# Varying a minibinder against ribosomal silencing factor RsfS

The target is ribosomal silencing factor RsfS from the Bacteroidota/Chlorobiota group.

Target sequence: MTNINQPAKQQFEHAFSGDSPDSKQIVELVTEALASKKGKDITVLDVSELTTLTDYFVVCHGTSDVQIKALADAVEEDLREKSGERVWKKEGLQGRAWVILDFVNIVVHIMSKEKREYYGIERMWNDAKVTHIAEEETE

Starting binder sequence: RMPMFLVYALMLAQAVGPEAYEEVRRRVEEAMAILEEHPSDELAERLGEEALELAARHMKRARQ

This is the structural model for those sequences.
Amino acid sequence: MTNINQPAKQQFEHAFSGDSPDSKQIVELVTEALASKKGKDITVLDVSELTTLTDYFVVCHGTSDVQIKALADAVEEDLREKSGERVWKKEGLQGRAWVILDFVNIVVHIMSKEKREYYGIERMWNDAKVTHIAEEETE
Amino acid sequence: RMPMFLVYALMLAQAVGPEAYEEVRRRVEEAMAILEEHPSDELAERLGEEALELAARHMKRARQ
Repeated sequence: MTNINQPAKQQFEHAFSGDSPDSKQIVELVTEALASKKGKDITVLDVSELTTLTDYFVVCHGTSDVQIKALADAVEEDLREKSGERVWKKEGLQGRAWVILDFVNIVVHIMSKEKREYYGIERMWNDAKVTHIAEEETE
Repeated sequence: RMPMFLVYALMLAQAVGPEAYEEVRRRVEEAMAILEEHPSDELAERLGEEALELAARHMKRARQ
């Protein structure tokens, strides 16, 4: 089963794919990390055709400062471990009411519900292609 | 690459109108100049909050 002497087949398949992981694969890792810490209303905004600022915004909210920190930590740790992506810059308002993880091609917003509603990030990108991550049926 | 809080402040101000945008743009340019000479996460957060507050004041004024 584990045969380390099959590098030619592995390299051949890698050469055919040929590309670095694309932003969609990284977005899936982000949404999985947020879901693992019970992020609320996880929403992906594809803005790649609207602006050069980034390709995707991923937005969710948490219900406490502790959860918002856990959400942010999960994204940063999981992306580093599973894809090698490093956050370029973390930004936050005092008290962790709004944390931004900037991965350049993907910008993650983790907010309190109050800040999410007040600043209306999603309404500013009304023309984006939107994906809402399904919650479990018990919700 | 510009901190996202400063980018968002510009976006909010642009939605209000050209006078709001010009005022917030100047504040953002000042913030960027400060951060280029004195990189600091705390300073970036403070400058970002100030720019967002300026944009928010323009939003409230426009509702009158």

All structures and binding outcomes here are computed predictions, not laboratory measurements.

## Round 1

Q: The starting binder is the first incumbent, the design to beat. Its E45 rests against target G92, and its A56 grazes target Y118. Do E to D at position 45 and A to G at position 56, both in helix 3, enhance affinity?

A: Yes, predicted affinity is enhanced, and this variant becomes the incumbent. D45 contacts target E91 and G92 and hydrogen-bonds to the G92 backbone, despite the like charge of E91. The G56 backbone bonds to target Y118, and binder L52 reaches target Y119. Smaller side chains may let the helix settle closer, though neither change can be credited alone.

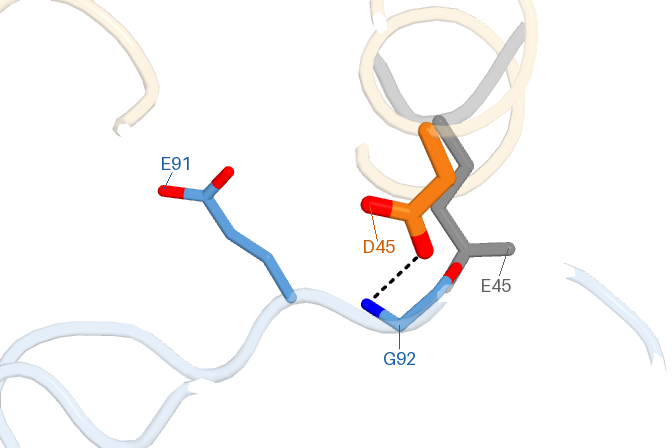
E to D at position 45 near target E91 and G92, with the old side chain gray, the new one orange and target residues blue. Here and below, any dashes link polar atoms that lie close in one sampled model; a bond that most other predictions lack is treated as absent in the text.

## Round 2

Q: Binder P3, in the opening loop, brushes target E91, and binder E53, in helix 3, brushes target Y119. If the budget covers only better binders, do P to I at position 3 and E to L at position 53 qualify?

A: They don't; predicted binding falls sharply. The variant cannot be placed reliably on the target. Proline may help shape the loop, but such light contacts do not explain the loss.

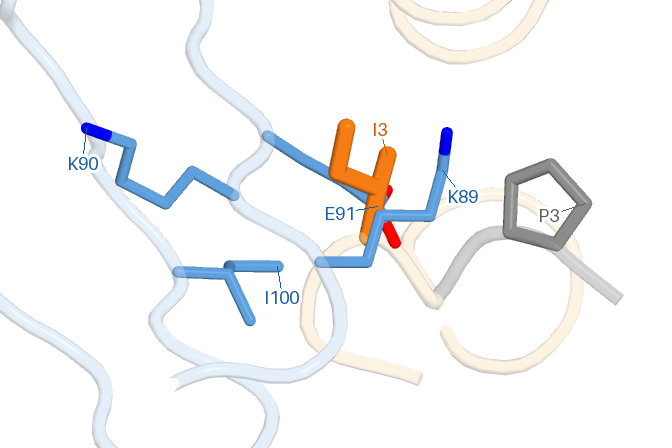
P to I at position 3, overlaid on the earlier pose, with target K89, K90, E91 and I100.

## Round 3

Q: In helix 3, binder D41 forms a salt bridge with target K89, and binder E49 lies against target L93. Could D to N at position 41 and E to K at position 49 cost the binder some grip?

A: Yes, the predicted grip loosens greatly, and no dependable bound arrangement emerges. Removing the charge that pairs with target K89 is one plausible cause, though the new lysine could also contribute.

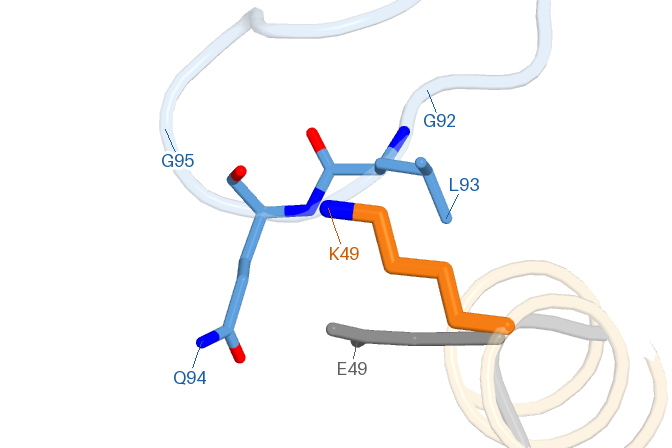
E to K at position 49, overlaid on the earlier pose, with target G92, L93, Q94 and G95.

## Round 4

Q: Binder R63, at the end of helix 3, sits near another positive charge, target R123. Does R to E at position 63 favour or disfavour binding?

A: It is predicted to do neither, so the incumbent stays. E63 forms a salt bridge with target R123, but binder G56 loses its hydrogen bond to target Y118. The two effects may cancel.

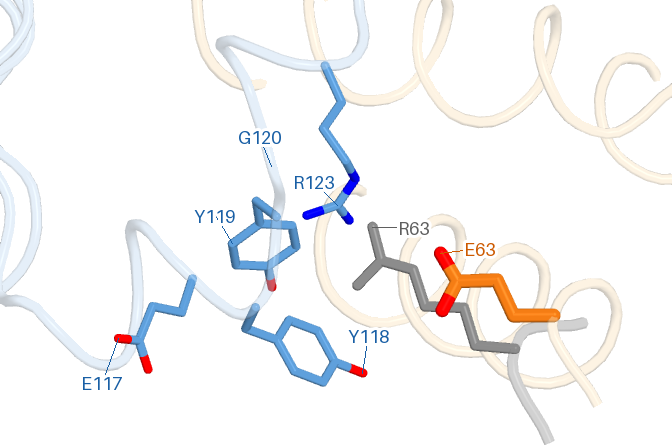
R to E at position 63, with target E117, Y118, Y119, G120 and R123.

## Round 5

Q: Binder R1, in the opening loop, pairs with target D102, leans on target W88 and hydrogen-bonds to the target backbone at L53 and V104. Binder E49 touches target L93. How do R to Y at position 1 and E to Y at position 49 affect binding strength?

A: Computed binding strength decreases steeply. Y49 contacts target G92 and bonds to the backbone of target W98, but Y1 only skims target K89, and the binder's D41 salt bridge disappears. Losing the arginine's network probably outweighs the gains.

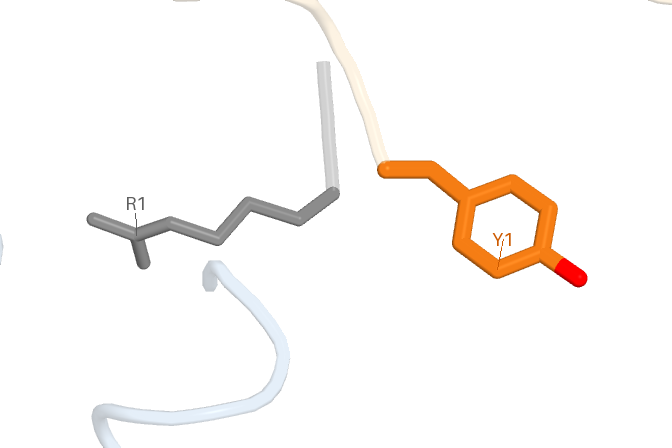
R to Y at position 1, with the old binder overlaid on the new pose and no target residue near enough to draw.

## Round 6

Q: Along helix 3, binder E53 grazes target Y119, while binder K60 has no steady partner. Will the target be bound less tightly after E to D at position 53 and K to D at position 60?

A: No, far more tightly in the prediction, and both changes enter the incumbent. D53 still only grazes target Y119, whereas D60 sits against target Y118 and hydrogen-bonds to it. A carboxylate suits a tyrosine hydroxyl, which offers a likely explanation, although the gain belongs to the pair.

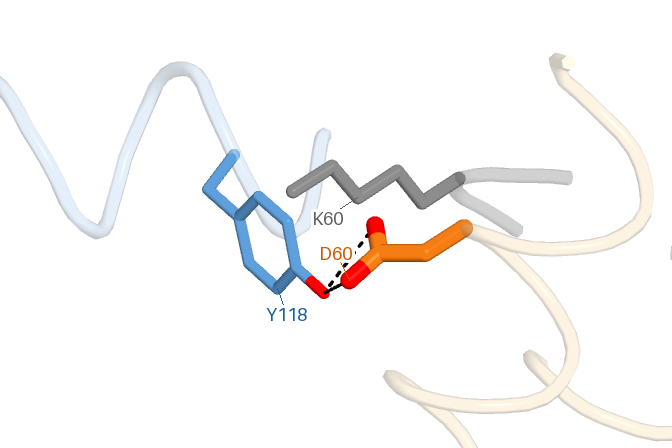
K to D at position 60, beside target Y118.

## Round 7

Q: Binder Y8, in helix 1, contacts target F57, W98, H109, I121 and M124 and hydrogen-bonds to target W125. Does Y to I at position 8 enhance affinity over the incumbent?

A: Yes, modelled affinity is enhanced, and the change is carried forward. I8 touches only target W98, but binder M4 regains contact with target L53, and binder M59 meets target Y119. The tyrosine may have crowded this largely hydrophobic patch, with isoleucine letting the rest of the binder sit better.

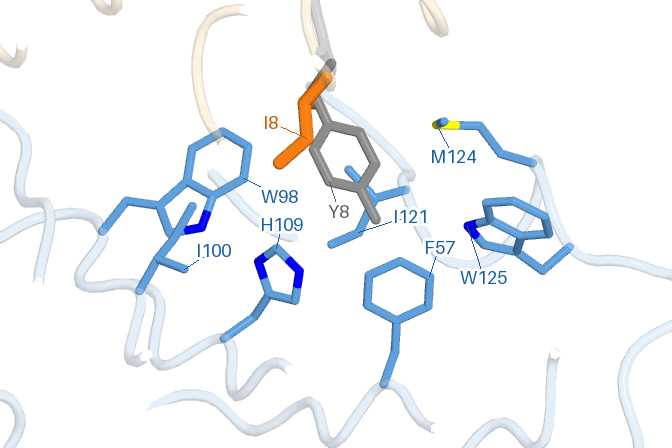
Y to I at position 8, with target F57, W98, I100, H109, I121, M124 and W125.

## Round 8

Q: Binder D60 rests on target Y118 and hydrogen-bonds to it. With funds only for improved binding, does D to F at position 60 qualify?

A: It doesn't; predicted binding goes down. F60 hardly reaches target Y118, and contacts with target G92 and L93 are lost elsewhere. Phenylalanine cannot replace the hydrogen bond and apparently finds no useful ring stacking in return.

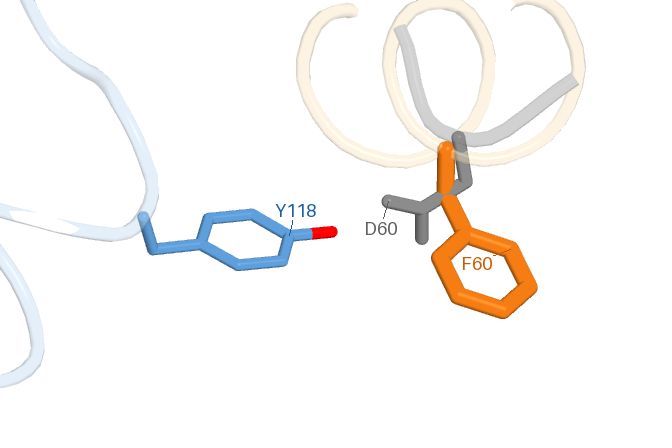
D to F at position 60, beside target Y118.

## Round 9

Q: Binder R1 engages target L53, W88, D102 and V104. Binder F5, in helix 1, nestles among target E91, G92, L93, W98 and I100. Could R to S at position 1 and F to L at position 5 weaken the grip?

A: Yes, the modelled grip loosens greatly. S1 merely brushes target W88. L5 keeps the backbone hydrogen bond to target E91 but loses target G92 and W98. Both replacements seem too small, and serine has no charge to offer target D102.

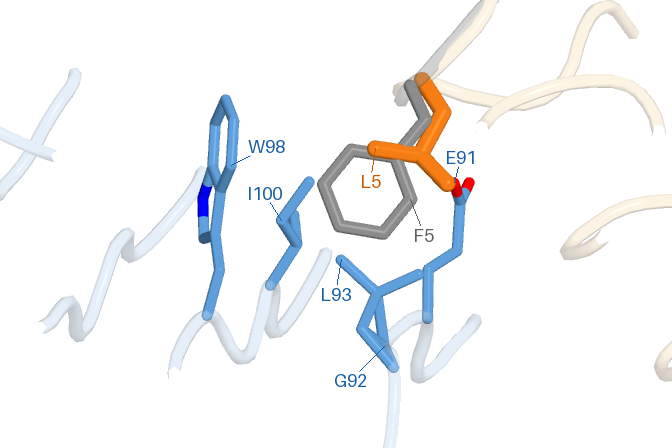
F to L at position 5, with target E91, G92, L93, W98 and I100.

## Round 10

Q: Binder R1 bridges to target D102, and binder L12, in helix 1, lies against target Y119 and M124. Do R to T at position 1 and L to R at position 12 favour or disfavour binding?

A: They strongly disfavour predicted binding. The binder's placement is too uncertain to read new contacts. Removing a salt bridge while putting a charge on a hydrophobic patch could account for this.

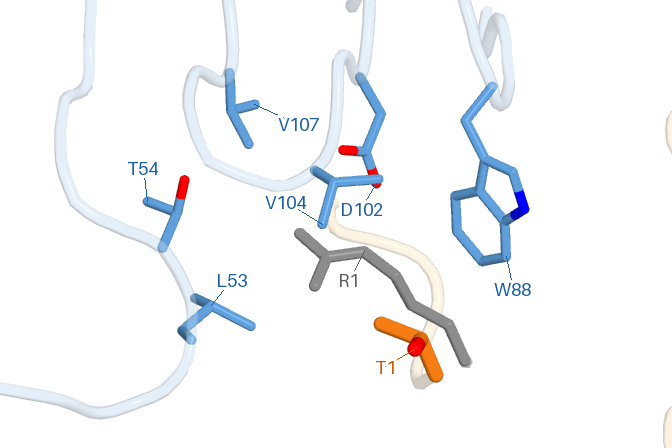
R to T at position 1, with target L53, T54, W88, D102, V104 and V107.

## Round 11

Q: Binder L12 contacts target Y119 and M124, while binder L52, in helix 3, contacts target W98 and Y119. What impact do L to S at position 12 and L to K at position 52 have on binding strength?

A: Predicted strength decreases markedly. S12 scarcely reaches its former partners, and K52 keeps target W98 but loses target Y119. These aromatic and sulfur-containing side chains probably prefer nonpolar neighbours.

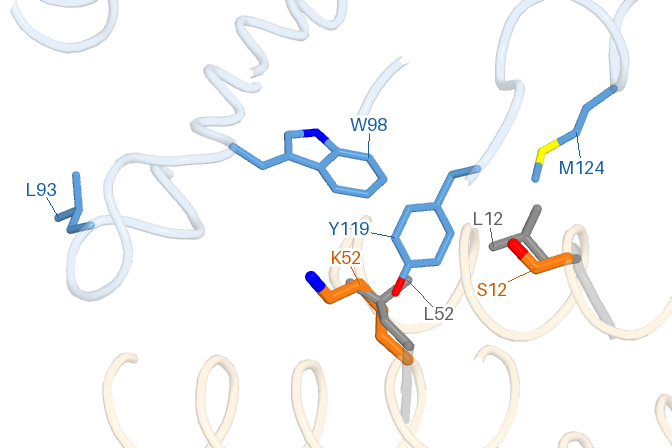
L to K at position 52 and L to S at position 12, with target L93, W98, Y119 and M124.

## Round 12

Q: Binder R1 pairs with target D102, and binder D45 contacts target E91 and G92. Will the target be held less tightly after R to E at position 1 and D to G at position 45?

A: Yes, less tightly, as modelled. E1 only skims target K89, and G45 lightly touches target G92 and L93. Glutamate is presumably unwelcome beside acidic target D102, while glycine has no side chain to bond with target G92.

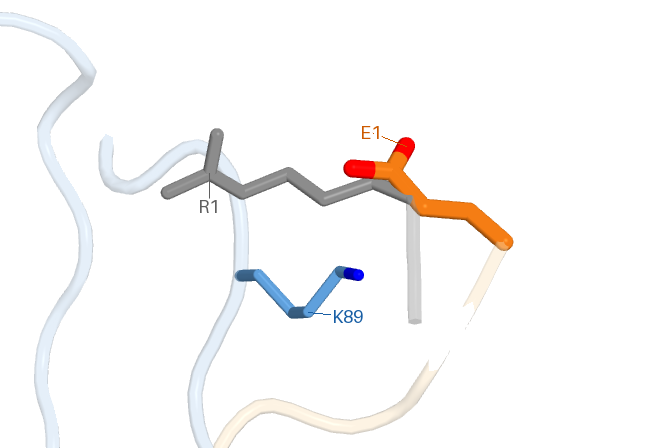
R to E at position 1 near target K89, with the old binder overlaid on the new pose.

## Round 13

Q: Binder L52 sits against the rings of target W98 and Y119. Does L to Q at position 52 give greater affinity than the incumbent has?

A: No, predicted affinity is greatly diminished. Q52 retains target W98 but loses target Y119, and a new contact between binder E49 and target R96 does not compensate. This lone change suggests that a polar amide is a poor partner for those rings.

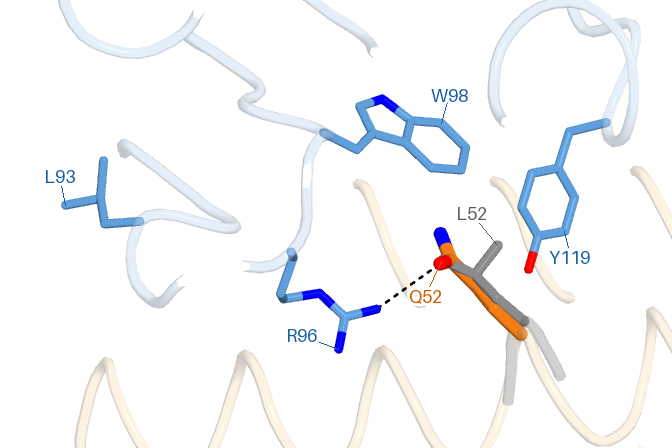
L to Q at position 52, with target L93, R96, W98 and Y119.

## Round 14

Q: Binder R1 holds target D102 and W88, and binder F5 spans target E91 through L93, W98 and I100. Do R to E at position 1 and F to I at position 5 earn a place in a budget reserved for improvements?

A: They don't; computed binding drops a long way. E1 just grazes target K89. I5 keeps the backbone bond to target E91 but otherwise rests only on target L93. Two neighbouring anchors appear to be weakened at once.

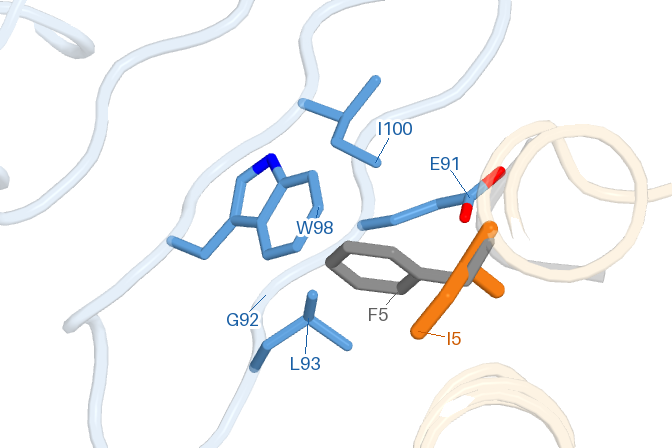
F to I at position 5, with target E91, G92, L93, W98 and I100.

## Round 15

Q: Binder L52 touches target W98 and Y119. Could L to K at position 52, on its own, cost some grip?

A: Yes, the predicted grip loosens severely, even with binder L12 intact. K52 still touches both rings, but binder F5 and E49 lose target L93, and binder D45 stops resting on target G92. Partly burying a charge is probably costly and may shift the binder.

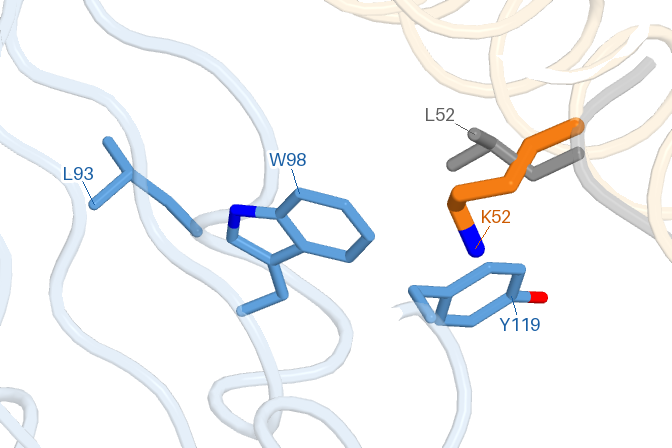
L to K at position 52, with target L93, W98 and Y119.

## Round 16

Q: Binder G48, in helix 3, makes no lasting target contact, while binder D60 bonds to target Y118. Do G to Q at position 48 and D to E at position 60 help or hinder binding?

A: They are predicted to hinder it strongly. Q48 brushes target E91 and L93, E60 touches target Y118 without the hydrogen bond, and the binder's D41 salt bridge is lost. Glutamine may crowd a close approach, and glutamate may be too long to bond well.

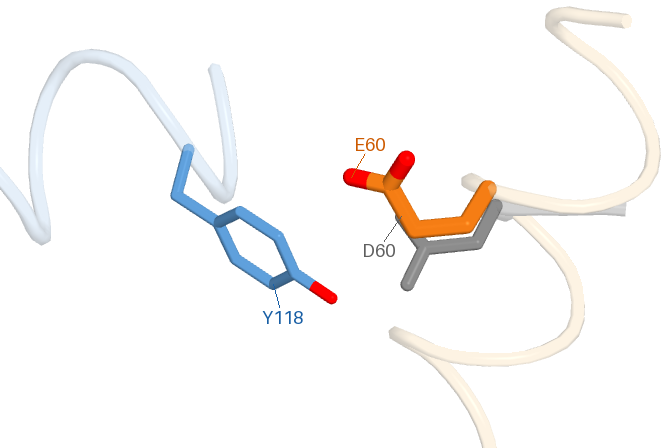
D to E at position 60, beside target Y118.

## Round 17

Q: Binder F5 lies among target E91, G92, L93, W98 and I100. What does F to Y at position 5 do to binding strength?

A: Predicted strength is essentially unaffected, so the incumbent keeps F5. Y5 preserves most contacts and adds a hydrogen bond to the backbone of target W98, but loses target L93. The similar ring seems to fit, with the hydroxyl bringing no net benefit.

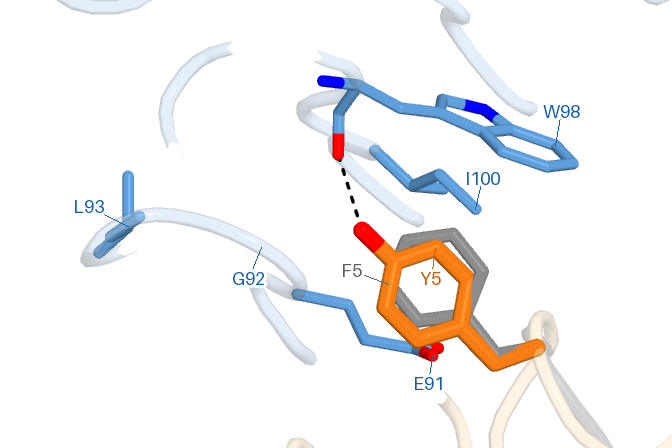
F to Y at position 5, with target E91, G92, L93, W98 and I100.

## Round 18

Q: Binder F5 occupies that same patch, sharing target W98 with binder L52, which also touches target Y119. Will binding be less tight after F to W at position 5 and L to Y at position 52?

A: Yes, much less tight by prediction. Y52 keeps both partners, but W5 retains only target E91. The larger rings may not fit, though their separate effects are unknown.

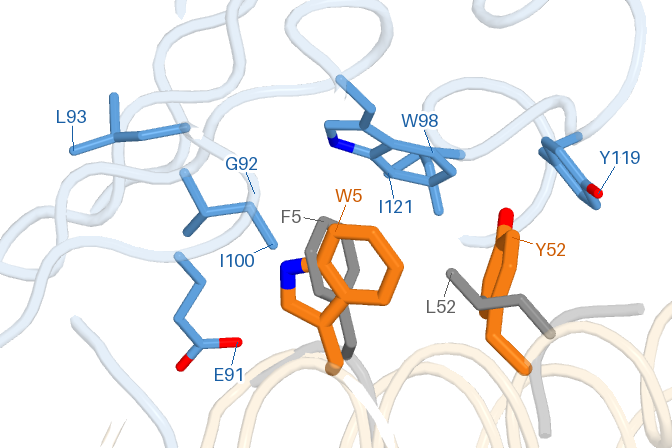
F to W at position 5 and L to Y at position 52, with target E91, G92, L93, W98, I100, Y119 and I121.

## Round 19

Q: Binder F5 covers the patch around target G92 and W98, and binder M11, also in helix 1, touches target M124 and W125. Do F to I at position 5 and M to Q at position 11 enhance affinity?

A: No, expected affinity is diminished. I5 keeps most partners but loses target G92, while Q11 keeps target M124 and loses target W125. Reduced hydrophobic coverage is a reasonable explanation.

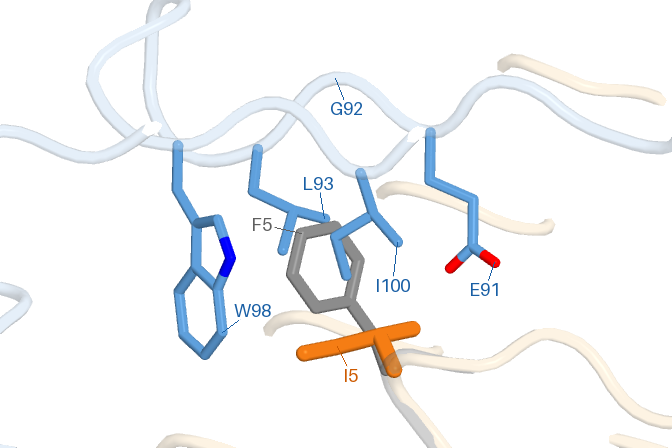
F to I at position 5, with target E91, G92, L93, W98 and I100.

## The final design and what RsfS wants

The best design is the incumbent from round 7, predicted to bind far better than the start, with a confidently modelled interface. It carries Y to I at position 8, E to D at positions 45 and 53, A to G at position 56, and K to D at position 60.

Final binder sequence: RMPMFLVIALMLAQAVGPEAYEEVRRRVEEAMAILEEHPSDELADRLGEEALDLAGRHMDRARQ

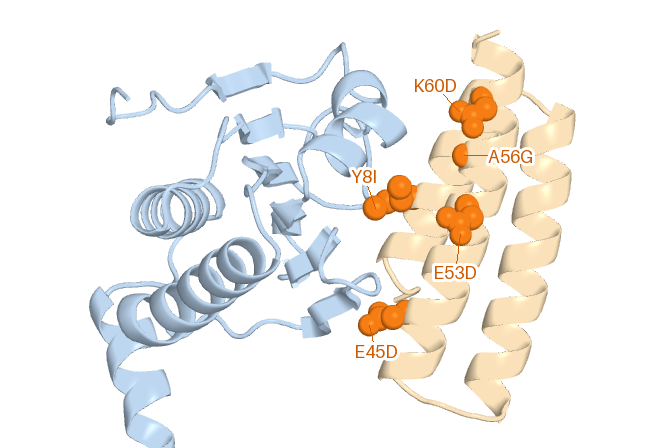
The whole final complex, with the target pale blue, the binder pale orange and side chains that differ from the start as orange spheres.

The predictions favour a hydrophobic centre with side chains of the right size. Single changes support leucine at binder position 52 against target W98 and Y119, phenylalanine or tyrosine at position 5, and isoleucine over tyrosine at position 8. Binder M4, V7, M11 and L12 extend this surface across target L53, I100, M124 and W125.

Around that centre, the predictions favour well-placed polar groups: arginine at position 1 for target D102, and aspartates at positions 41, 45 and 60 for target K89, G92 and Y118, respectively. Glycine at positions 48 and 56 may let helix 3 lie close. Apart from position 60, these preferences rest on paired changes and are less certain.

They argue against lysine or glutamine at position 52 and phenylalanine at position 60. Paired changes also caution against replacing binder R1, making positions 11 or 12 polar, or giving position 5 an aliphatic side chain or tryptophan. Finally, avoid judging a change by one added salt bridge or hydrogen bond, since predicted binding can stay flat when contacts are lost elsewhere.